# Changes to a minibinder against a Chitinimonas thermonuclease family protein

Target, a thermonuclease family protein from Chitinimonas: MRLAPLLLRLLTTRSWVGRLTALAALTIACWMAWQDQQAPGSVDGQALSGRVTKVADGDTLEVMLADGSTLKVRLAYVDAPESAQPDGTVAGLMLAKQVLGRQVLLDLQGQDKYGRSVAEVRLGEVDIGLAQVQAGHAWHYEQYARGKQAALAYGRYQAAQLMARQQGSGLWGRAGAQAPWDYRQQQRAR

Starting binder: MSNKEYRNIFITALSISTGMSKEELEEAYKEFVEKTKEGDEIEDNDEYVAYLFDFMTYVIEKLQ

A model of the two together, with the target as the first chain:
């Protein structure tokens, strides 16, 4: 298969998956080249390990640490539909299916105003917050991520959300999807 | 690397992937800056690169 016809097909296709994939790959390649120029030594974050004992909703879970204490964890940089919103129950069920009873790594970012530990969560090599966005079970929470999330990760979450929207995955399978932060604001105005 | 150099990298990458000219993308960037009321105010490089990913999203959605 010749590369020139393939490239022309990608540039002229109406397939948004093909265009998104090409753009995401190019952006990642450019960003990785930028990181190589700035590659400071990797510095360990505050990583904790624990077992997921409860999933409250699509972005909130509880983790039991080795000392028996329980940590209430909110996934960093994402916002899942509220349980009362369309797709909120599915977002929670899919998170539970993926992590409940499993050992995870937590990269703690701080606490929110409700006392939850805000963390990036990994199951092995899988970034759970990113997986929720890729599947259309959470939004990239850009207003909190700007200035806090590492720029390459920000780009990955943006690309994942774009792909999920184009594919109609999860919450993107219905027209007029409402962001959870807008839903919460609307409910307070009632 | 300066914020201008990052912008040039993103515009070049978007030009290659979308087929839009660099001139068209510079105009789209000016529109994006006007709509967001940001761009020139962002001095931190990491925050500016995140802003450029928002610009990428803006361009992609305009093509739909």
């Amino acid at each position: 298969m010749r590369l020139a016809p393939l490239l022309l097909r990608l540039l002229t296709t109406r397939s948004w998956v093909g265009r998104l994939t090409a753009l995401a790959a190019l952006t990642i390649a450019c960003w990785m080249a930028w990181q190589d120029q700035q590659a400071p030594g990797s510095v360990d974050g505050q990583a904790l390990s624990g077992r997921v004992t409860k999933v409250a909703d699509g972005d909130t879970l509880e983790v039991m640490l080795a000392d028996g204490s329980t940590l209430k964890v909110r996934l960093a940089y994402v916002d899942a539909p509220e349980s009362a919103q369309p797709d909120g129950t599915v977002a929670g069920l899919m998170l539970a299916k993926q992590v409940l009873g499993r050992q995870v790594l937590l990269d703690l970012q701080g606490q929110d105003k409700y006392g939850r530990s805000v963390a990036e969560v990994r199951l092995g090599e899988v970034d759970i917050g990113l997986a929720q966005v890729q599947a259309g079970h959470a939004w990239h929470y850009e207003q909190y991520a700007r200035g806090k999330q590492a720029a390459l990760a920000y780009g990955r979450y943006q690309a994942a959300q774009l792909m999920a929207r184009q594919q109609g995955s999860g919450l993107w399978g219905r027209a007029g999807a409402q962001a959870p932060w807008d839903y919460r604001q609307q409910q307070r105005a009632r | 690397m300066s914020n201008k150099e990052y912008r040039n990298i993103f515009i070049t990458a978007l030009s290659i992937s979308t087929g839009m000219s660099k001139e068209e993308l510079e105009e789209a960037y000016k529109e994006f800056v006007e709509k967001t009321k940001e761009g020139d105010e962002i001095e931190d490089n990491d925050e500016y690169v995140a802003y450029l990913f928002d610009f990428m999203t803006y361009v992609i959605e305009k093509l739909q």

All structures and outcomes described here were computed, and none was measured.

## S17I and T57Q

The binder's Ser17 grazed the target's Leu23 and Leu26, while its Thr57 hydrogen-bonded to Gln158 and lay against Leu162. The double mutant was predicted to bind worse, and no reliable pose emerged. A longer side chain at 57 may have misplaced the hydrogen bond, but either change could have been responsible.

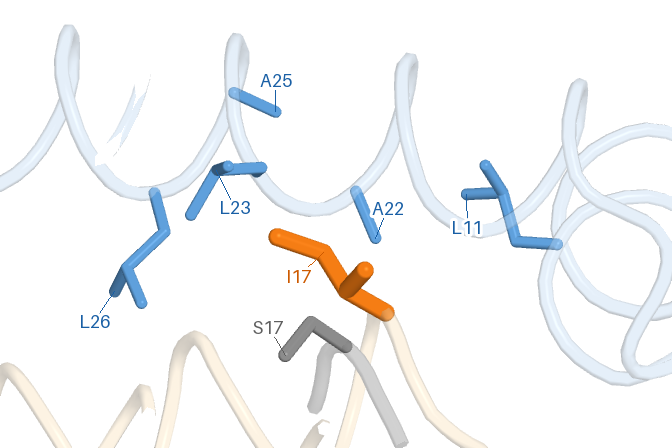
S17I near target Leu23 and Leu26, with the old side chain gray, the new one orange and target residues blue. These views use one predicted model apiece and draw its polar contacts as dashes; some don't hold up in repeat predictions, and the text doesn't count them.

## L14I and Y51L

Binder Leu14 had no lasting contact with the target, and Tyr51 only brushed the target's Arg146. Predicted association was disfavored relative to the starting design, with no clear placement of the binder. Such sparse contacts did not explain the loss.

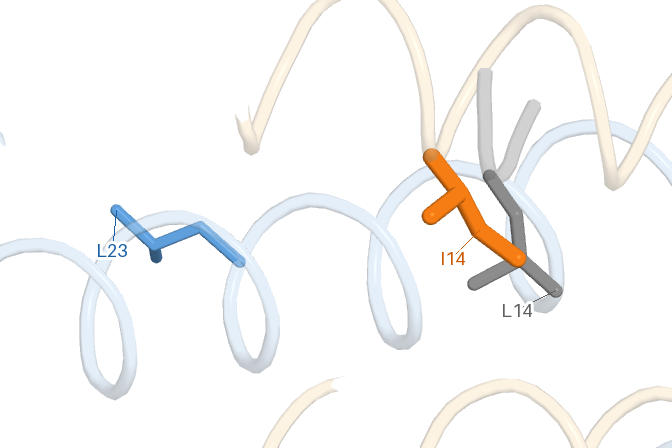
L14I beside target Leu23.

## L14F

The same leucine alone became a larger, aromatic residue. Binding was expected to weaken, and the pose was uncertain. Since neither replacement at 14 had fared well, leucine may have supported the binder's own fold.

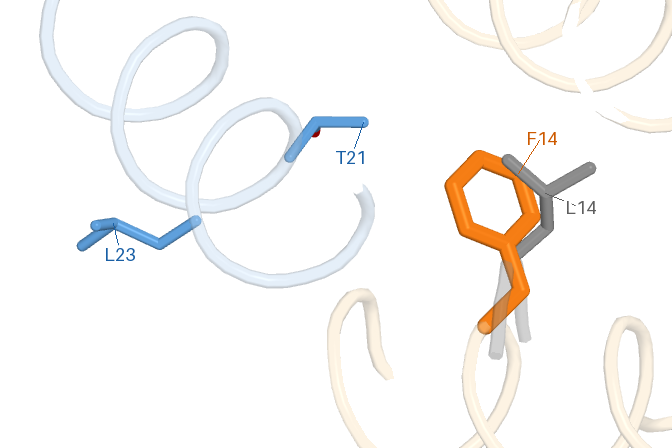
L14F with target Thr21 and Leu23.

## Y6L

Tyr6, in the binder's first helix, rested against the target's Trp34. The mutant's predicted affinity was lower, and its position on the target was unresolved. Leucine probably could not replace the broad contact between aromatic rings.

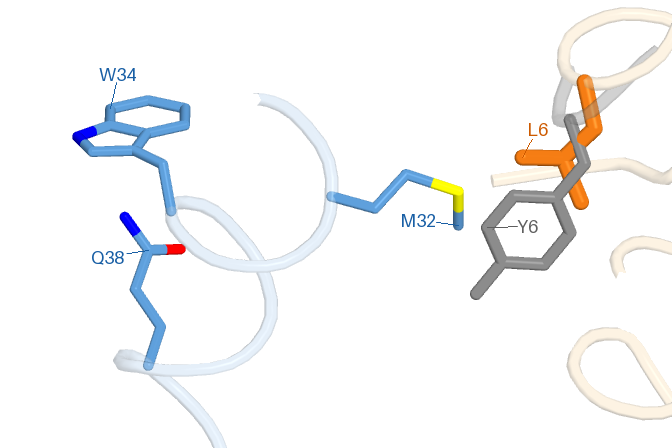
Y6L with target Met32, Trp34 and Gln38.

## E61L

Glu61, late in the binder's third helix, formed a salt bridge with the target's Arg165. In the model, leucine left recognition about the same, so the starting design was kept. The pose shifted, and Leu61 lay against Leu162 and Arg165. Nonpolar contact apparently made up for the lost charge pair.

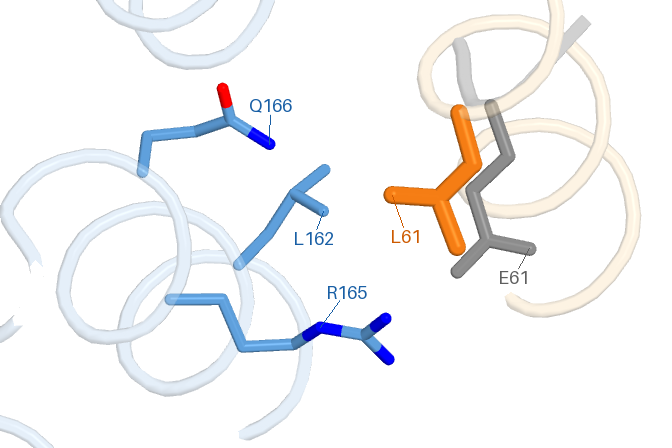
E61L with target Leu162, Arg165 and Gln166.

## F10M and F53V

Binder Phe10 made no consistent target contact, whereas Phe53, in the third helix, covered the target's Tyr154 and Gly155. Predicted binding deteriorated, and no dependable pose was found. Glycine leaves room on a helix surface that a ring can fill and valine may not, although F10M could also have contributed.

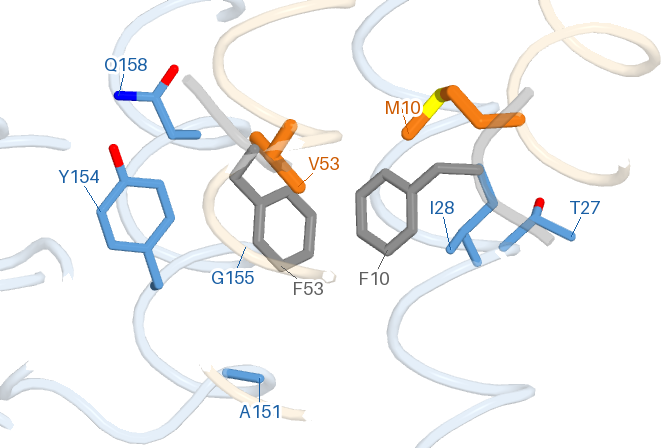
F53V and F10M with target residues including Ile28, Tyr154 and Gly155.

## T57N

This change involved only the binder's Thr57, the partner of target Gln158 and Leu162. The mutant was predicted to bind worse and lacked a credible pose. Asparagine, like the earlier glutamine, can hydrogen-bond, so threonine's compact shape and methyl group probably mattered as well.

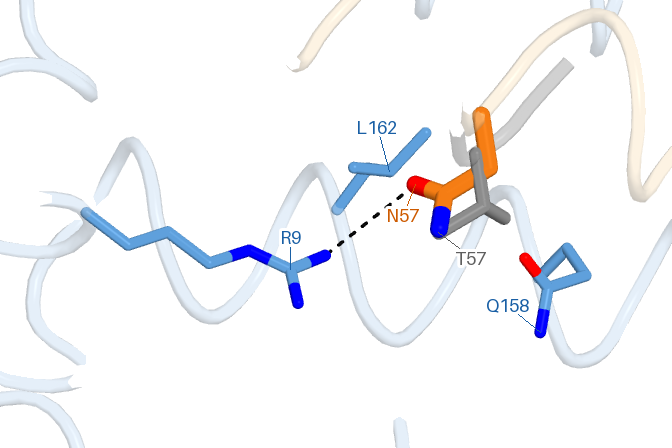
T57N with target Arg9, Gln158 and Leu162.

## E47S and F53N

The binder's Glu47 paired with Arg146 in a target loop, and its Phe53 lay over Tyr154 and Gly155. Computed association was less favorable than for the starting design, and the binder could not be placed reliably. The mutant gave up both a charge and a nonpolar ring, and their costs could not be separated.

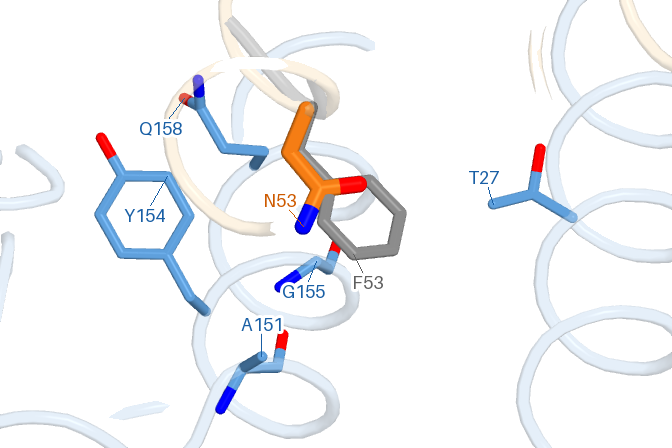
F53N laid onto the earlier design's pose, near target Tyr154, Gly155 and Gln158.

## A50S and E61L

Binder Ala50 touched the target's Tyr154, and Glu61 formed the salt bridge to Arg165. Binding was predicted to improve, making this mutant the best design so far.

Ser50 kept the contact with Tyr154, and Leu61 met Leu162 and Arg165, while the binder's Asp54 lost its hydrogen bond to Gln158. Because E61L alone had been neutral, the gain pointed to serine, at least alongside Leu61. A small polar group may have suited the edge of the tyrosine, though no new hydrogen bond appeared to explain it.

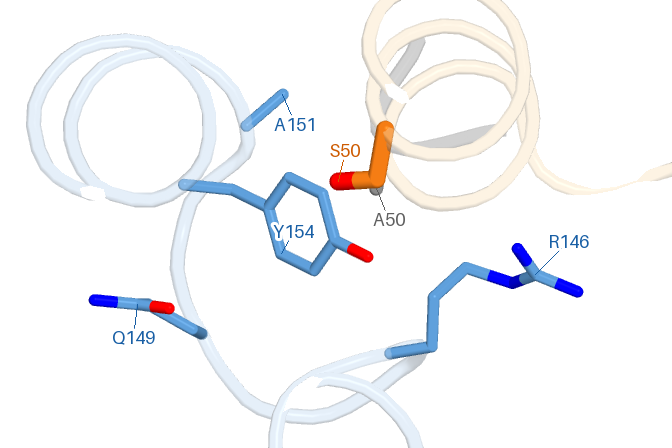
A50S with target Arg146, Gln149, Ala151 and Tyr154.

## I42L and L61E

Ile42, in a binder loop, skimmed the target's Arg146, and Leu61 leaned on Leu162 and Arg165. Predicted affinity was lower than that of the best design so far. Leu42 remained a marginal contact, Glu61 recovered its salt bridge, and binder Asp54 bonded to Gln158 again. These restored polar contacts did not account for the decline, which could have come from either change.

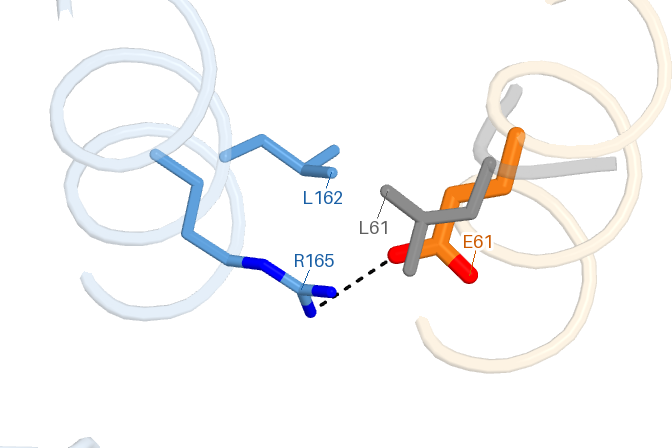
L61E with target Leu162 and Arg165.

## F10M and L61K

In the best design so far, binder Phe10 lay against the target's Ile28 and Met32, and Leu61 against Leu162 and Arg165. The model suggested that these changes greatly impaired recognition, leaving no trustworthy pose. Lysine may have been repelled by Arg165, and methionine may have fitted the nonpolar patch less well than a rigid ring.

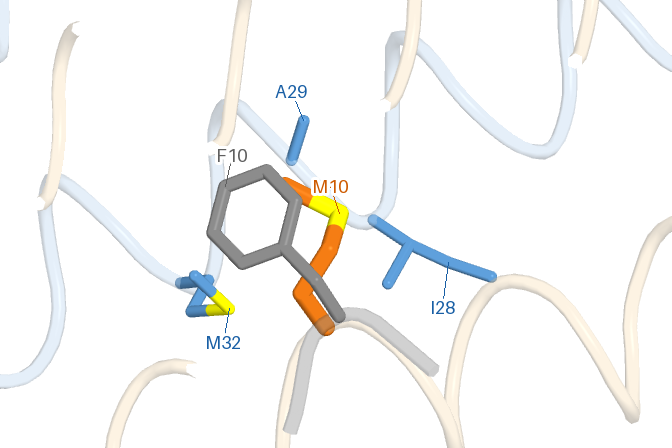
F10M with target Ile28, Ala29 and Met32.

## L61D and L63I

Binder Leu61 still contacted the target's Leu162 and Arg165, while Leu63 had no regular partner on the target. Predicted binding improved, and both changes were carried forward with Ser50.

Asp61 formed a salt bridge with Arg165, and Ile63 lightly touched Val17. The binder's Ser17 gained contact with target Leu20 and Thr21, hydrogen-bonding to the latter. Meanwhile, binder Phe10 lost contact with Met32, and binder Gln64 with Val17. The shorter acid may have paired with arginine in a geometry that helped seat the first helix, but its effect was not isolated from L63I.

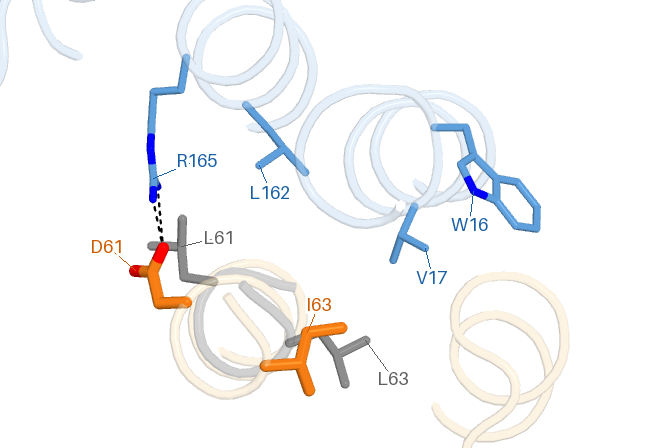
L61D and L63I with target Trp16, Val17, Leu162 and Arg165.

## F53L and D61P

Binder Phe53 now sat between target helices, touching Ala25, Ile28 and Ala29 on one side and Tyr154, Gly155 and Gln158 on the other. Asp61 paired with Arg165. The mutant was predicted to bind far worse, with no well-defined pose. Leucine may have underfilled the pocket, while proline removed the charge and probably distorted the binder's helix.

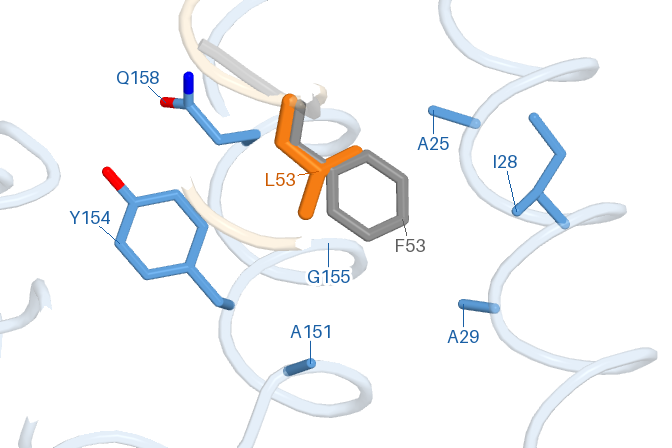
F53L laid onto the earlier design's pose, among target Ala25, Ile28, Tyr154 and Gly155.

## F10M and I60M

The binder's Phe10 touched target Ile28, and its Ile60 nestled among Val17, Gly18, Thr21 and Leu162. Predicted association was strongly disfavored relative to the best design so far, and no convincing pose remained. Methionine may have been too long for the site at 60. However, every mutant containing F10M had fared poorly, so that change was also suspect.

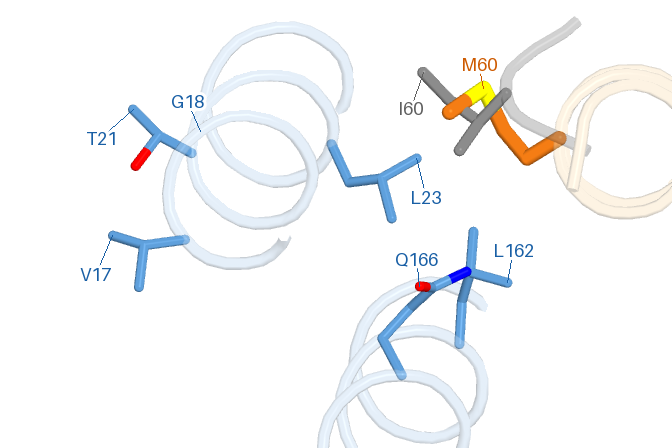
I60M with target residues including Val17, Gly18, Thr21 and Leu162.

## I60V

Here the binder's Ile60 alone was shortened by a carbon, within the same cluster of target residues. Binding was predicted to improve greatly, and the change was kept. Val60 retained contact with Gly18, Thr21 and Leu162 but no longer reached Val17. The smaller branched side chain probably fitted a shallow site more comfortably, consistent with the poor showing of the methionine mutant.

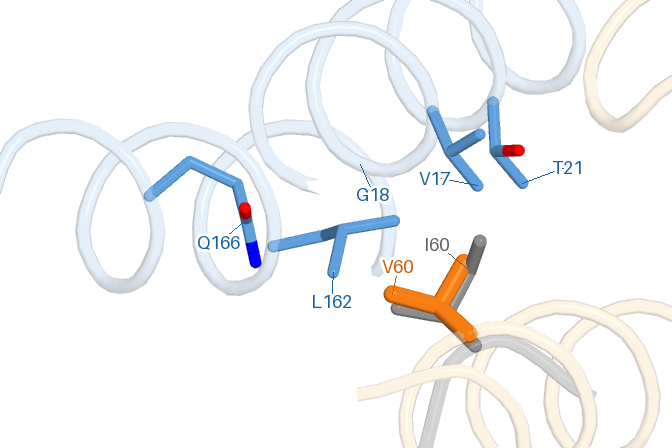
I60V with target Val17, Gly18, Thr21, Leu162 and Gln166.

## The resulting design

The best design overall carried A50S, I60V, E61D and L63I. It was predicted to bind far better than the starting design, and its interface was modelled with confidence.

Final binder: MSNKEYRNIFITALSISTGMSKEELEEAYKEFVEKTKEGDEIEDNDEYVSYLFDFMTYVVDKIQ

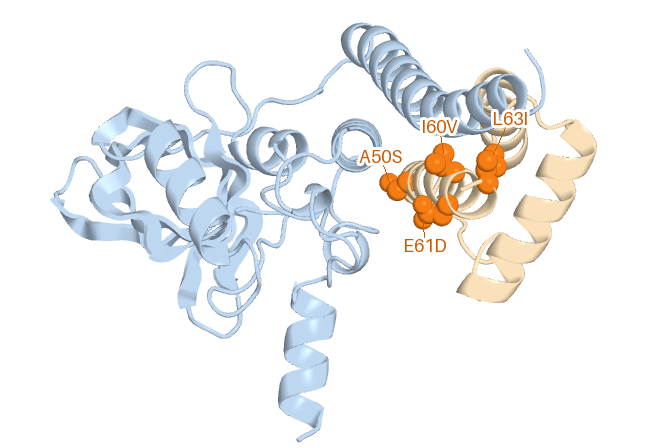
The whole final complex, with the target pale blue, the binder pale orange and side chains that differ from the start as orange spheres.

## What the predictions favor

The binder's third helix carried most of the interface. At its center, the predictions favored phenylalanine at 53, between the target's Ile28 and Tyr154, with binder Met56 alongside. They favored compact side chains nearby: serine at 50 against Tyr154, threonine at 57 bonding to Gln158, and valine at 60 against Gly18, Thr21 and Leu162.

Acidic binder residues met the target's arginines, with Glu38, Glu47 and Asp54 at Arg146 and Asp61 at Arg165, although leucine was also tolerated at 61. From the first helix, Phe10 touched target Ile28 and Ser17 hydrogen-bonded to Thr21.

The predictions argued against asparagine at binder position 57, phenylalanine at 14 and leucine at 6, each tested alone on the starting design. Paired changes gave less certain grounds for avoiding smaller residues at 53, methionine at 10 or 60, and lysine or proline at 61.